A tyrosine on a helix of the target sits where all three binding loops of a nanobody meet. The target is a haemophore haem-binding domain-containing protein from the Telluria group, and near that tyrosine it offers a hydrophobic patch and a pair of glutamates.

Target sequence: MKLRNISLATMLSVIACTVAAQAPAPAPAAQQTSATCVKQKLSSESLVSELLDEPAAREVLYKHVPALKGSDQFDMARSMPLRAIQPYAEETFTDKVLDAIDADLAKLPVCK

Starting nanobody: QVKLEESGGGLVQAGGSLRLSCAASGRGFSTYNMGWFRQTPGKERELVAAIIAFNGSTHYADSVKGRFTISRDNAKSTVYLQMNSLKPEDTAVYYCAAKKLLSPKDYWGPGTQVTVSS

Backbone model:
């Protein structure tokens, strides 16, 4: 036995009340519009946390290693310098990749 | 580049203990993340425990926390699973696995049977 059209009839009243429940999360449009400077000089010798917590540096990492997005194991390495990870991820963090990351990080200006 | 072989499985009564060993051969054991997985017939393989190479941190499935302990000995290229307070529900084939950070490649042993009788 199916509830054929009864669910359609209930739509007319409940939907009208959802406006108040749609209080927009304010949000995260604070994704650093034009925040191109970094808090300190960064390199592959910087901690993973320092790189990930700076949006401009984080984007440099993701440009060179897209697999980092959403990697729980990489998040666990936050207390290590990025270059110290190389032996544990040698197929991904080659010397060439790390040098390219360093070149792009060096272009990021320090905030004054 | 690493070969894995488990040992230490067998039959044990509920409440008992077993220690599984996974011997690795090949290069670079100390830089592999290591894990133990288990599988029962008709079910998917599930993670039991993992140990991270760069800092030695560990992770356990909720069903084994407080009963199982993963450890590694880099000098012997061996990872262990100490299984205490065993339950019939722990009966499975246990597999050792190795993985480098961010690598798509996983290495697996052939597995060892653990059977817990009531």
């Amino acid at each position: 036995m199916k509830l054929r059209n009864i669910s359609l009839a209930t739509m007319l009243s409940v939907i009208a009340c959802t406006v108040a429940a749609q209080a927009p999360a304010p949000a995260p449009a604070a994704q650093q519009t034009s925040a191109t400077c970094v808090k300190q000089k960064l390199s592959s010798e910087s901690l993973v946390s320092e790189l990930l917590d700076e949006p401009a540096a984080r984007e440099v990492l993701y440009k060179h290693v897209p697999a980092l997005k959403g990697s729980d194991q990489f998040d666990m390495a936050r207390s290590m310098p990025l270059r110290a990870i190389q032996p544990y991820a040698e197929e991904t963090f080659t010397d060439k990749v790390l040098d390219a990351i360093d070149a792009d990080l060096a272009k990021l200006p320090v905030c004054k | 580049q690493v070969k894995l072989e488990e040992s230490g499985g067998g039959l044990v009564q509920a409440g008992g203990s077993l220690r599984l060993s996974c011997a690795a051969s090949g290069r670079g054991f100390s830089t592999y993340n290591m894990g133990w997985f288990r599988q029962t017939p008709g079910k998917e393989r599930e993670l039991v425990a993992a140990i991270i190479a760069f800092n030695g941190s560990t992770h356990y499935a909720d069903s084994v926390k407080g009963r199982f302990t993963i450890s590694r000995d880099n000098a012997k290229s061996t990872v262990y699973l100490q299984m205490n307070s065993l339950k019939p529900e722990d009966t499975a084939v246990y597999y050792c696995a190795a993985k480098k950070l961010l690598s798509p490649k996983d290495y697996w042993g052939p597995g060892t049977q653990v059977t817990v009788s009531s």

Every structure and every effect on binding here is computed, not measured. Numbering runs sequentially along each chain rather than by an antibody scheme, which makes the target's tyrosine Tyr88. Each round swaps binder residues in the working design, the best version so far.

The first swap is A53K, in CDR2, where the binder's Ala53 rests against target Tyr88. In a word, the prediction is worse, and by a lot. The variant has no dependable bound structure, perhaps because a long, charged lysine fits poorly against the ring.

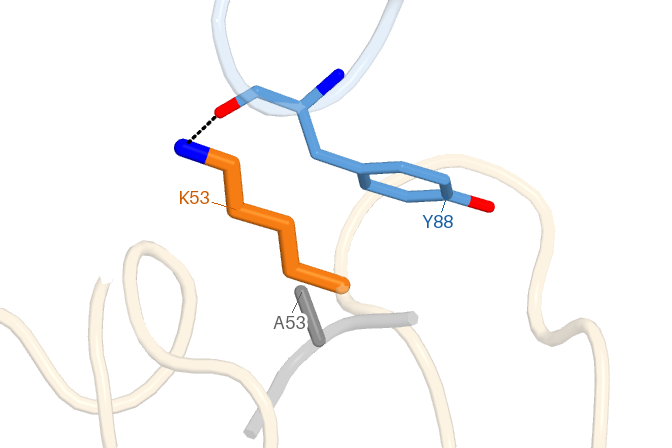
A53K beside target Tyr88, with the old side chain gray, the new one orange and target residues blue. The close-ups each come from a single predicted structure, whose polar contacts are dashed; some don't hold up in repeat predictions, and the text doesn't count them.

Round two pairs K100V with S103N in CDR3. Lys100 hydrogen-bonds to the backbone of target Pro87 and forms a salt bridge with target Glu90, while Ser103 hydrogen-bonds to target Glu91. Incorporating both is expected to reduce affinity sharply. No reliable pose emerges. Valine cannot make lysine's polar contacts, but either swap could be responsible.

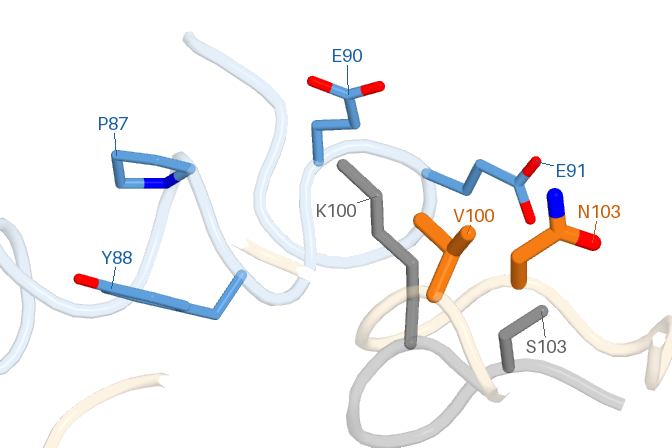
K100V and S103N laid onto the earlier pose, with target Pro87, Tyr88, Glu90 and Glu91.

D106Y replaces a CDR3 aspartate that has no lasting contact with the target. Scored against the target, the variant shows a predicted gain in affinity and becomes the working design. The binder shifts, but Tyr106 makes no steady contact either, so the contacts leave the gain unexplained.

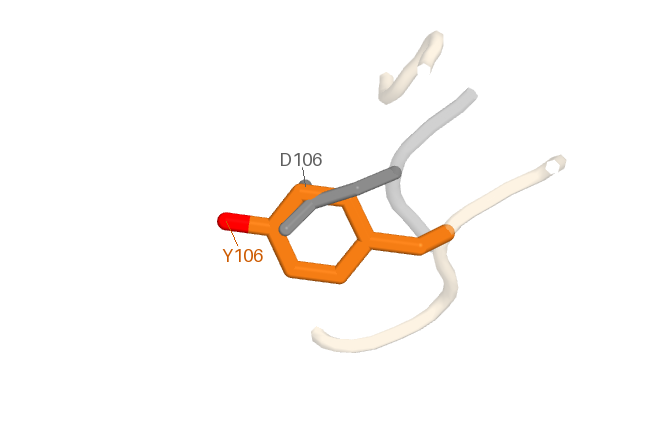
D106Y, with no target residue near enough to draw.

L102Q changes the CDR3 leucine that nestles against target Leu68, Thr92 and Phe93. Applied to this binder, it is predicted to be highly detrimental. The complex cannot be placed with confidence, plausibly because a polar amide suits this greasy patch poorly.

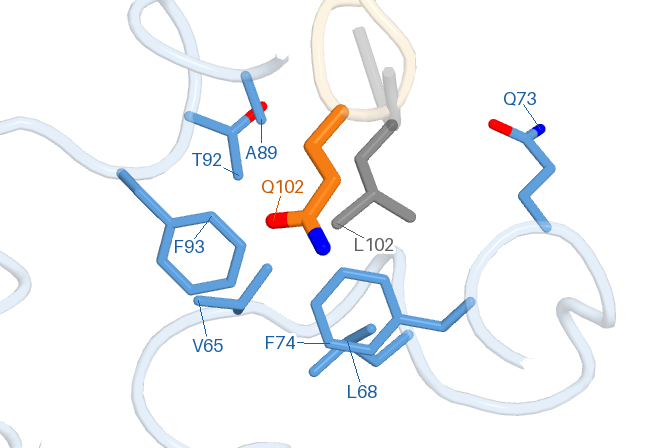
L102Q laid onto the earlier pose, near target Leu68, Phe74, Thr92 and Phe93.

K99S shortens a CDR3 lysine that only grazes target Gln73. With it in place, modelled binding is about the same, and the swap is not kept. In a shifted pose, Ser99 brushes target Leu8 and Leu12, and binder Leu102 reaches target Gln73. The lysine seems to contribute little.

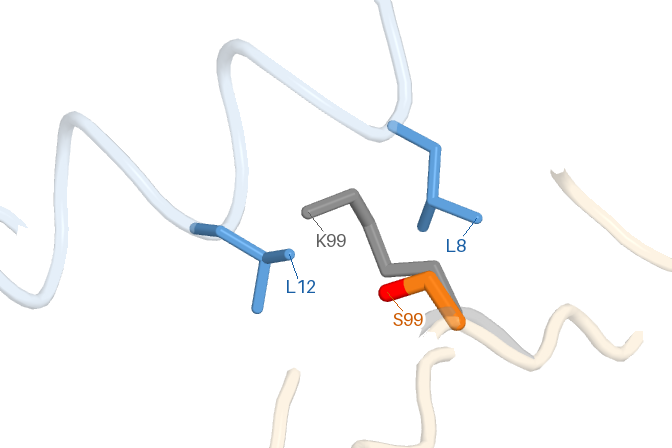
K99S near target Leu8 and Leu12, with the old binder laid onto the new pose.

L102Y puts an aromatic ring where leucine meets target Leu68, Thr92 and Phe93. The computed verdict, in a word, is worse. Tyrosine keeps those neighbors and adds hydrogen bonds with target Ser71, Phe74 and Thr92, but the pose moves and binder Phe54 loses target Ala77. The new bonds may not repay that rearrangement.

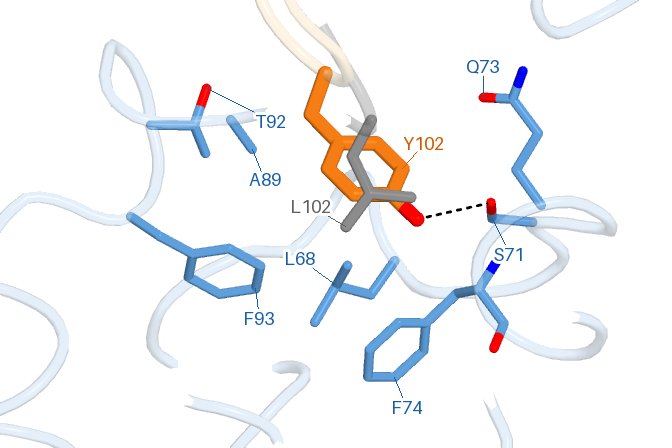
L102Y among target Leu68, Ser71, Phe74, Thr92 and Phe93.

L102E gives the same leucine's hydrophobic neighbors an acidic side chain. Incorporating it is predicted to cut affinity steeply. No trustworthy pose results. Burying a charge is costly, and the nearby target Glu90 and Glu91 may add repulsion.

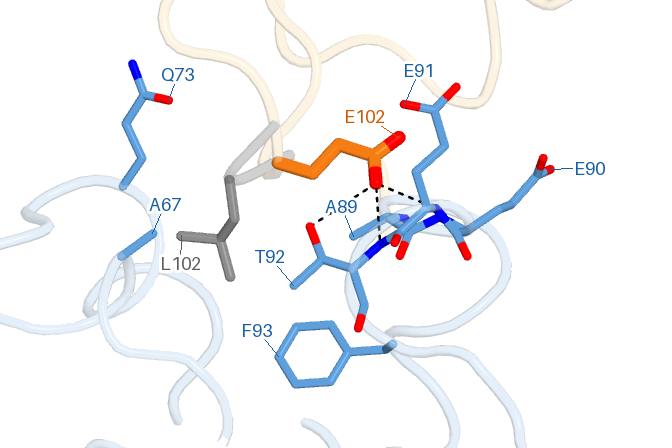
L102E with target Glu90, Glu91, Thr92 and Phe93.

Round eight combines A53L and Y107K. Ala53 lies against target Tyr88, and CDR3's Tyr107 skims target Glu91. Scored against the target, the pair shows a large computed loss in affinity. The binding geometry is uncertain. Leucine might crowd the target's tyrosine, as suspected for lysine, but its effect cannot be separated from Y107K.

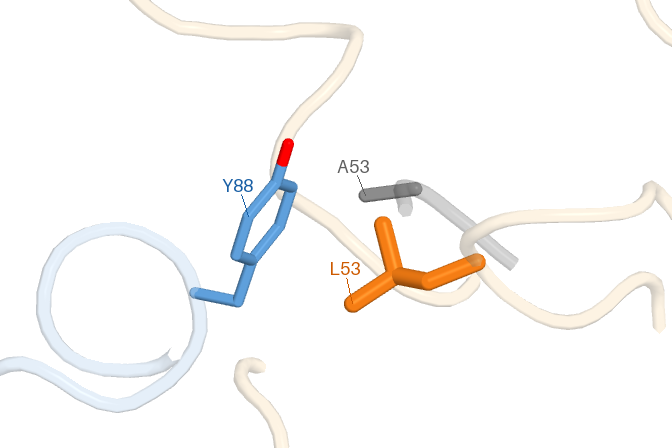
A53L beside target Tyr88.

Y32N removes a CDR1 ring that has no consistent partner on the target. In this binder, it is predicted to be neutral, and Tyr32 stays. The pose changes, but Asn32 finds no partner either, suggesting that this side chain matters little to the interface.

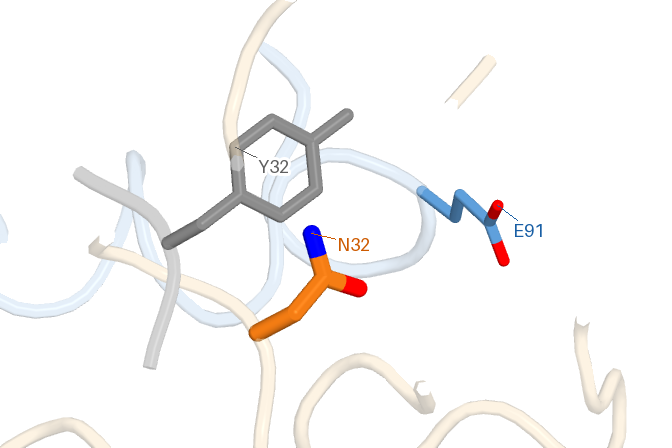
Y32N, shown with target Glu91.

Next come L102M and S103T, replacing the leucine on the hydrophobic patch and the serine bonded to target Glu91. With both in place, predicted binding is weaker than for the working design. In a shifted pose, Met102 gains target Ala67, Gln73 and Phe74 but loses Phe93, while Thr103 scarcely reaches target Glu91. Either loss could account for the drop.

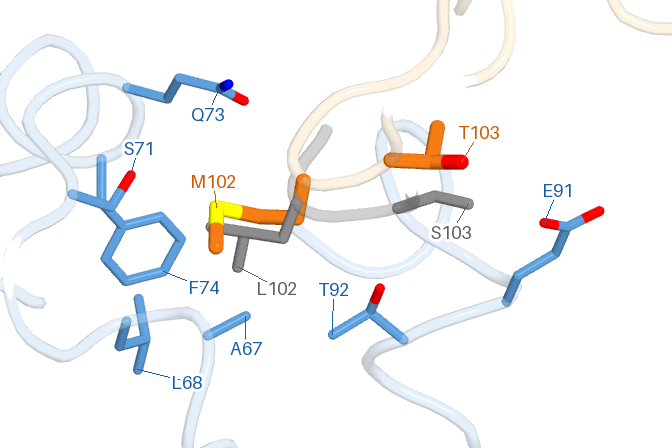
L102M and S103T with target Ala67, Leu68, Phe74, Glu91 and Thr92.

L102W sets a tryptophan where leucine touches target Leu68, Thr92 and Phe93. If I had to sum up the prediction in a word, it'd be better, and the swap joins the working design. Trp102 keeps those contacts, extends to target Ala67, Phe74, Ile85 and Ala89, and hydrogen-bonds to target Ser71 and, through its own backbone, Thr92. The pose shifts, bringing binder Phe37, Leu47 and Ala50 against target Met11. Since tyrosine makes these hydrogen bonds too, the indole's broader nonpolar coverage is the likelier advantage.

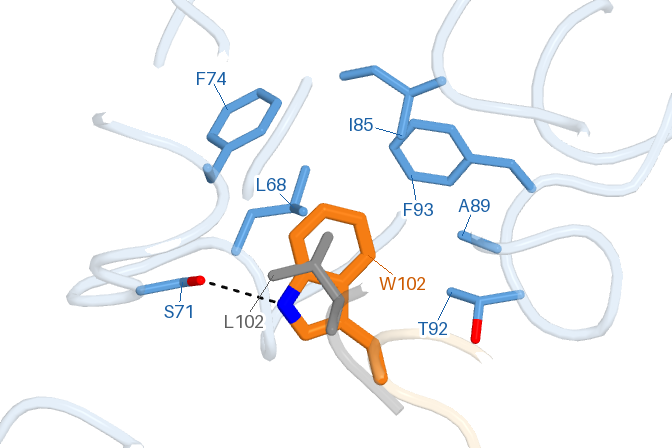
L102W among target Leu68, Ser71, Phe74, Ile85, Ala89, Thr92 and Phe93.

L101I alters the neighboring CDR3 leucine, which touches target Gln73 and Ala89 and shares a backbone hydrogen bond with target Tyr88. Incorporating it is expected to reduce affinity. Isoleucine keeps that bond but leans on target Tyr88 instead of Ala89. Binder Tyr107 loses a hydrogen bond it now has with target Glu91, and contact with target Met11 thins. Branching closer to the backbone may disturb the loop's fit.

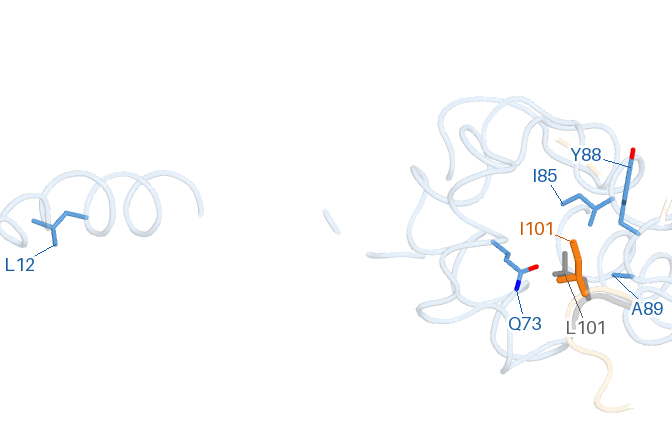
L101I with target Gln73, Ile85, Tyr88 and Ala89.

Round thirteen tries L101I together with Y107L, replacing the tyrosine bonded to target Glu91. This variant registers a large predicted loss in affinity. The pose moves, Leu107 has no stable contact, and binder Trp102 loses target Ile85. Y107L appears to add to the damage, though not simply through the hydrogen bond, which L101I alone also loses.

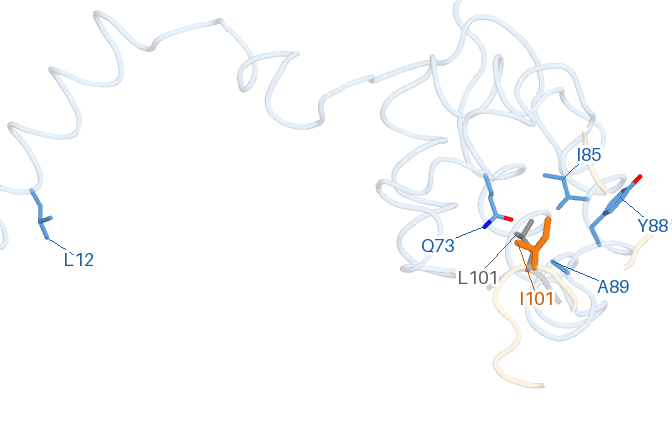
L101I in the double swap, near target Gln73, Tyr88 and Ala89.

S30L enlarges a CDR1 serine at the fringe of target Tyr88. Applied here, it is predicted to be neutral for binding, and it is left out. Leu30 stays just as peripheral. The shifted binder's Phe37, Leu47 and Ala50 all leave target Met11, which suggests those contacts are dispensable.

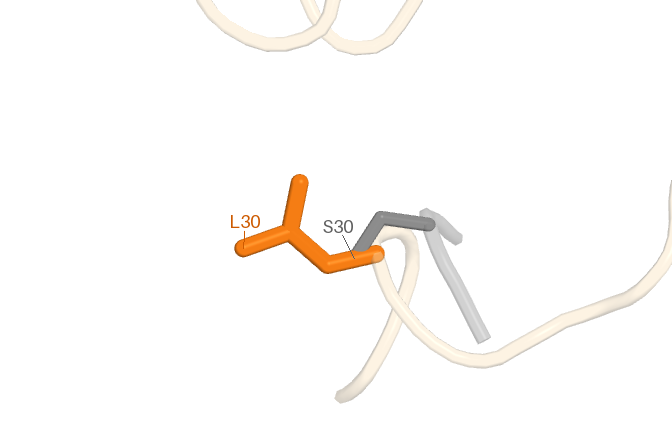
S30L, with no target residue within drawing range.

I52R brings a charge to CDR2, where Ile52 currently lies against target Leu12. With it in place, modelled binding is weaker than for the working design. Arg52 settles on target Gln73 as the pose shifts, and binder Phe54 loses that same residue. Arginine may be too long or too polar for this spot.

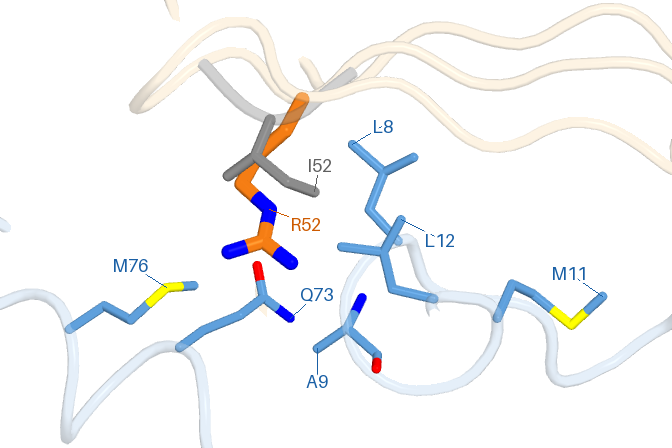
I52R near target Met11, Leu12, Gln73 and Met76.

N33Q and K99R arrive together. CDR1's Asn33 touches target Leu12, and CDR3's Lys99 now touches target Met11. The one-word prediction is better, and both are carried forward. Neither new side chain holds a steady contact, and the binder sheds some contact with target Met11 and Gln73. The contacts offer no explanation, and neither swap can be credited alone.

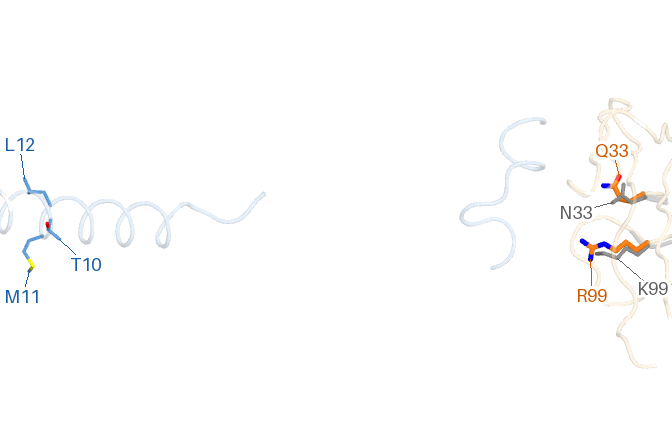
K99R and N33Q with target Thr10, Met11 and Leu12.

K100R replaces the lysine that bonds to target Pro87 and Glu90 and lies along target Tyr88. Incorporating it is predicted to lower affinity. Arginine preserves all of this and also reaches target Glu91, so the contacts don't explain the loss. Its bulkier head may simply fit less well.

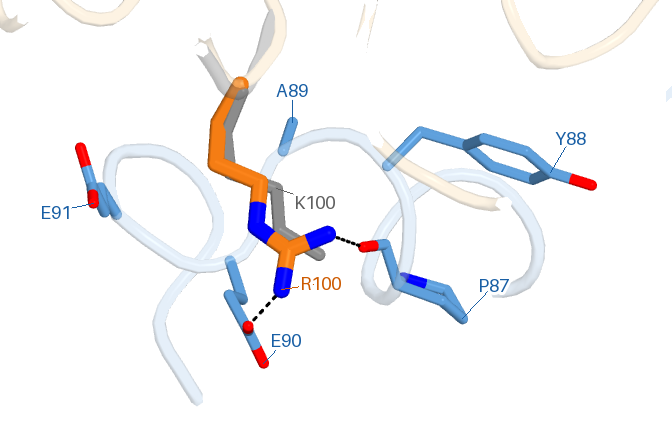
K100R with target Pro87, Tyr88, Glu90 and Glu91.

T31P changes a CDR1 threonine that sits against target Pro87 and Tyr88 and hydrogen-bonds to the former's backbone. Scored against the target, the variant shows a steep computed loss in affinity. The pose shifts and Pro31 retains only target Tyr88. Proline cannot donate a hydrogen bond and constrains the loop, and both effects may contribute.

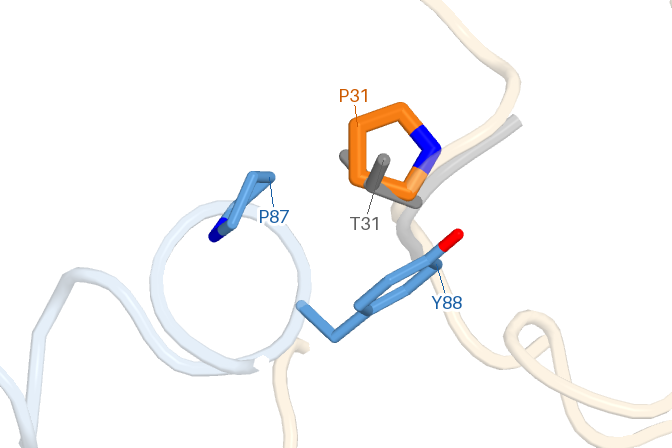
T31P beside target Pro87 and Tyr88.

The best design overall carries N33Q, K99R, L102W and D106Y. It is predicted to bind far better than the start, with moderate confidence in its modelled interface.

Final sequence: QVKLEESGGGLVQAGGSLRLSCAASGRGFSTYQMGWFRQTPGKERELVAAIIAFNGSTHYADSVKGRFTISRDNAKSTVYLQMNSLKPEDTAVYYCAARKLWSPKYYWGPGTQVTVSS

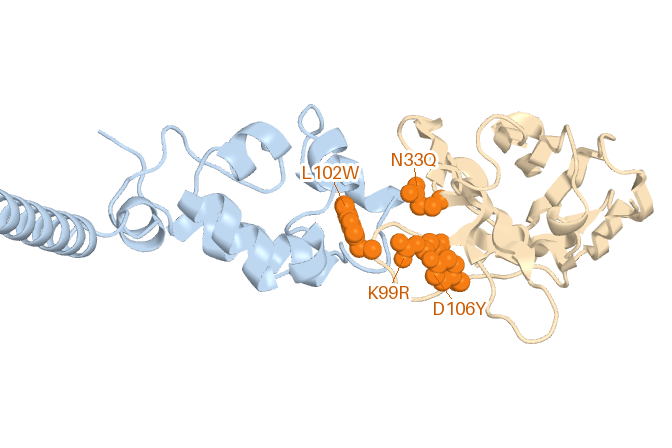
The final complex, with the target pale blue, the binder pale orange and side chains that differ from the start as orange spheres.

So what does this target want? The predictions favor tryptophan at binder position 102, spread over the patch around target Leu68, Phe74, Ile85 and Phe93. Beside it they favor Leu101, paired with the backbone of target Tyr88, and hydrogen-bond donors along the acidic loop: Lys100 for target Glu90, and Ser103 and Tyr107 for target Glu91. Around target Tyr88, the favored binder keeps a hydrogen-bonding Thr31, a small Ala53 and an aromatic Phe54, though no round varies that phenylalanine. Tyr106 and the Gln33 and Arg99 pair are favored without steady contacts of their own.

The predictions argue most strongly against glutamine or glutamate at binder position 102, lysine at 53 and proline at 31, and more moderately against tyrosine at 102 and arginine at 52. Even close relatives, isoleucine at 101 and arginine at 100, are disfavored, so this site appears to want a particular shape as well as the matching chemistry.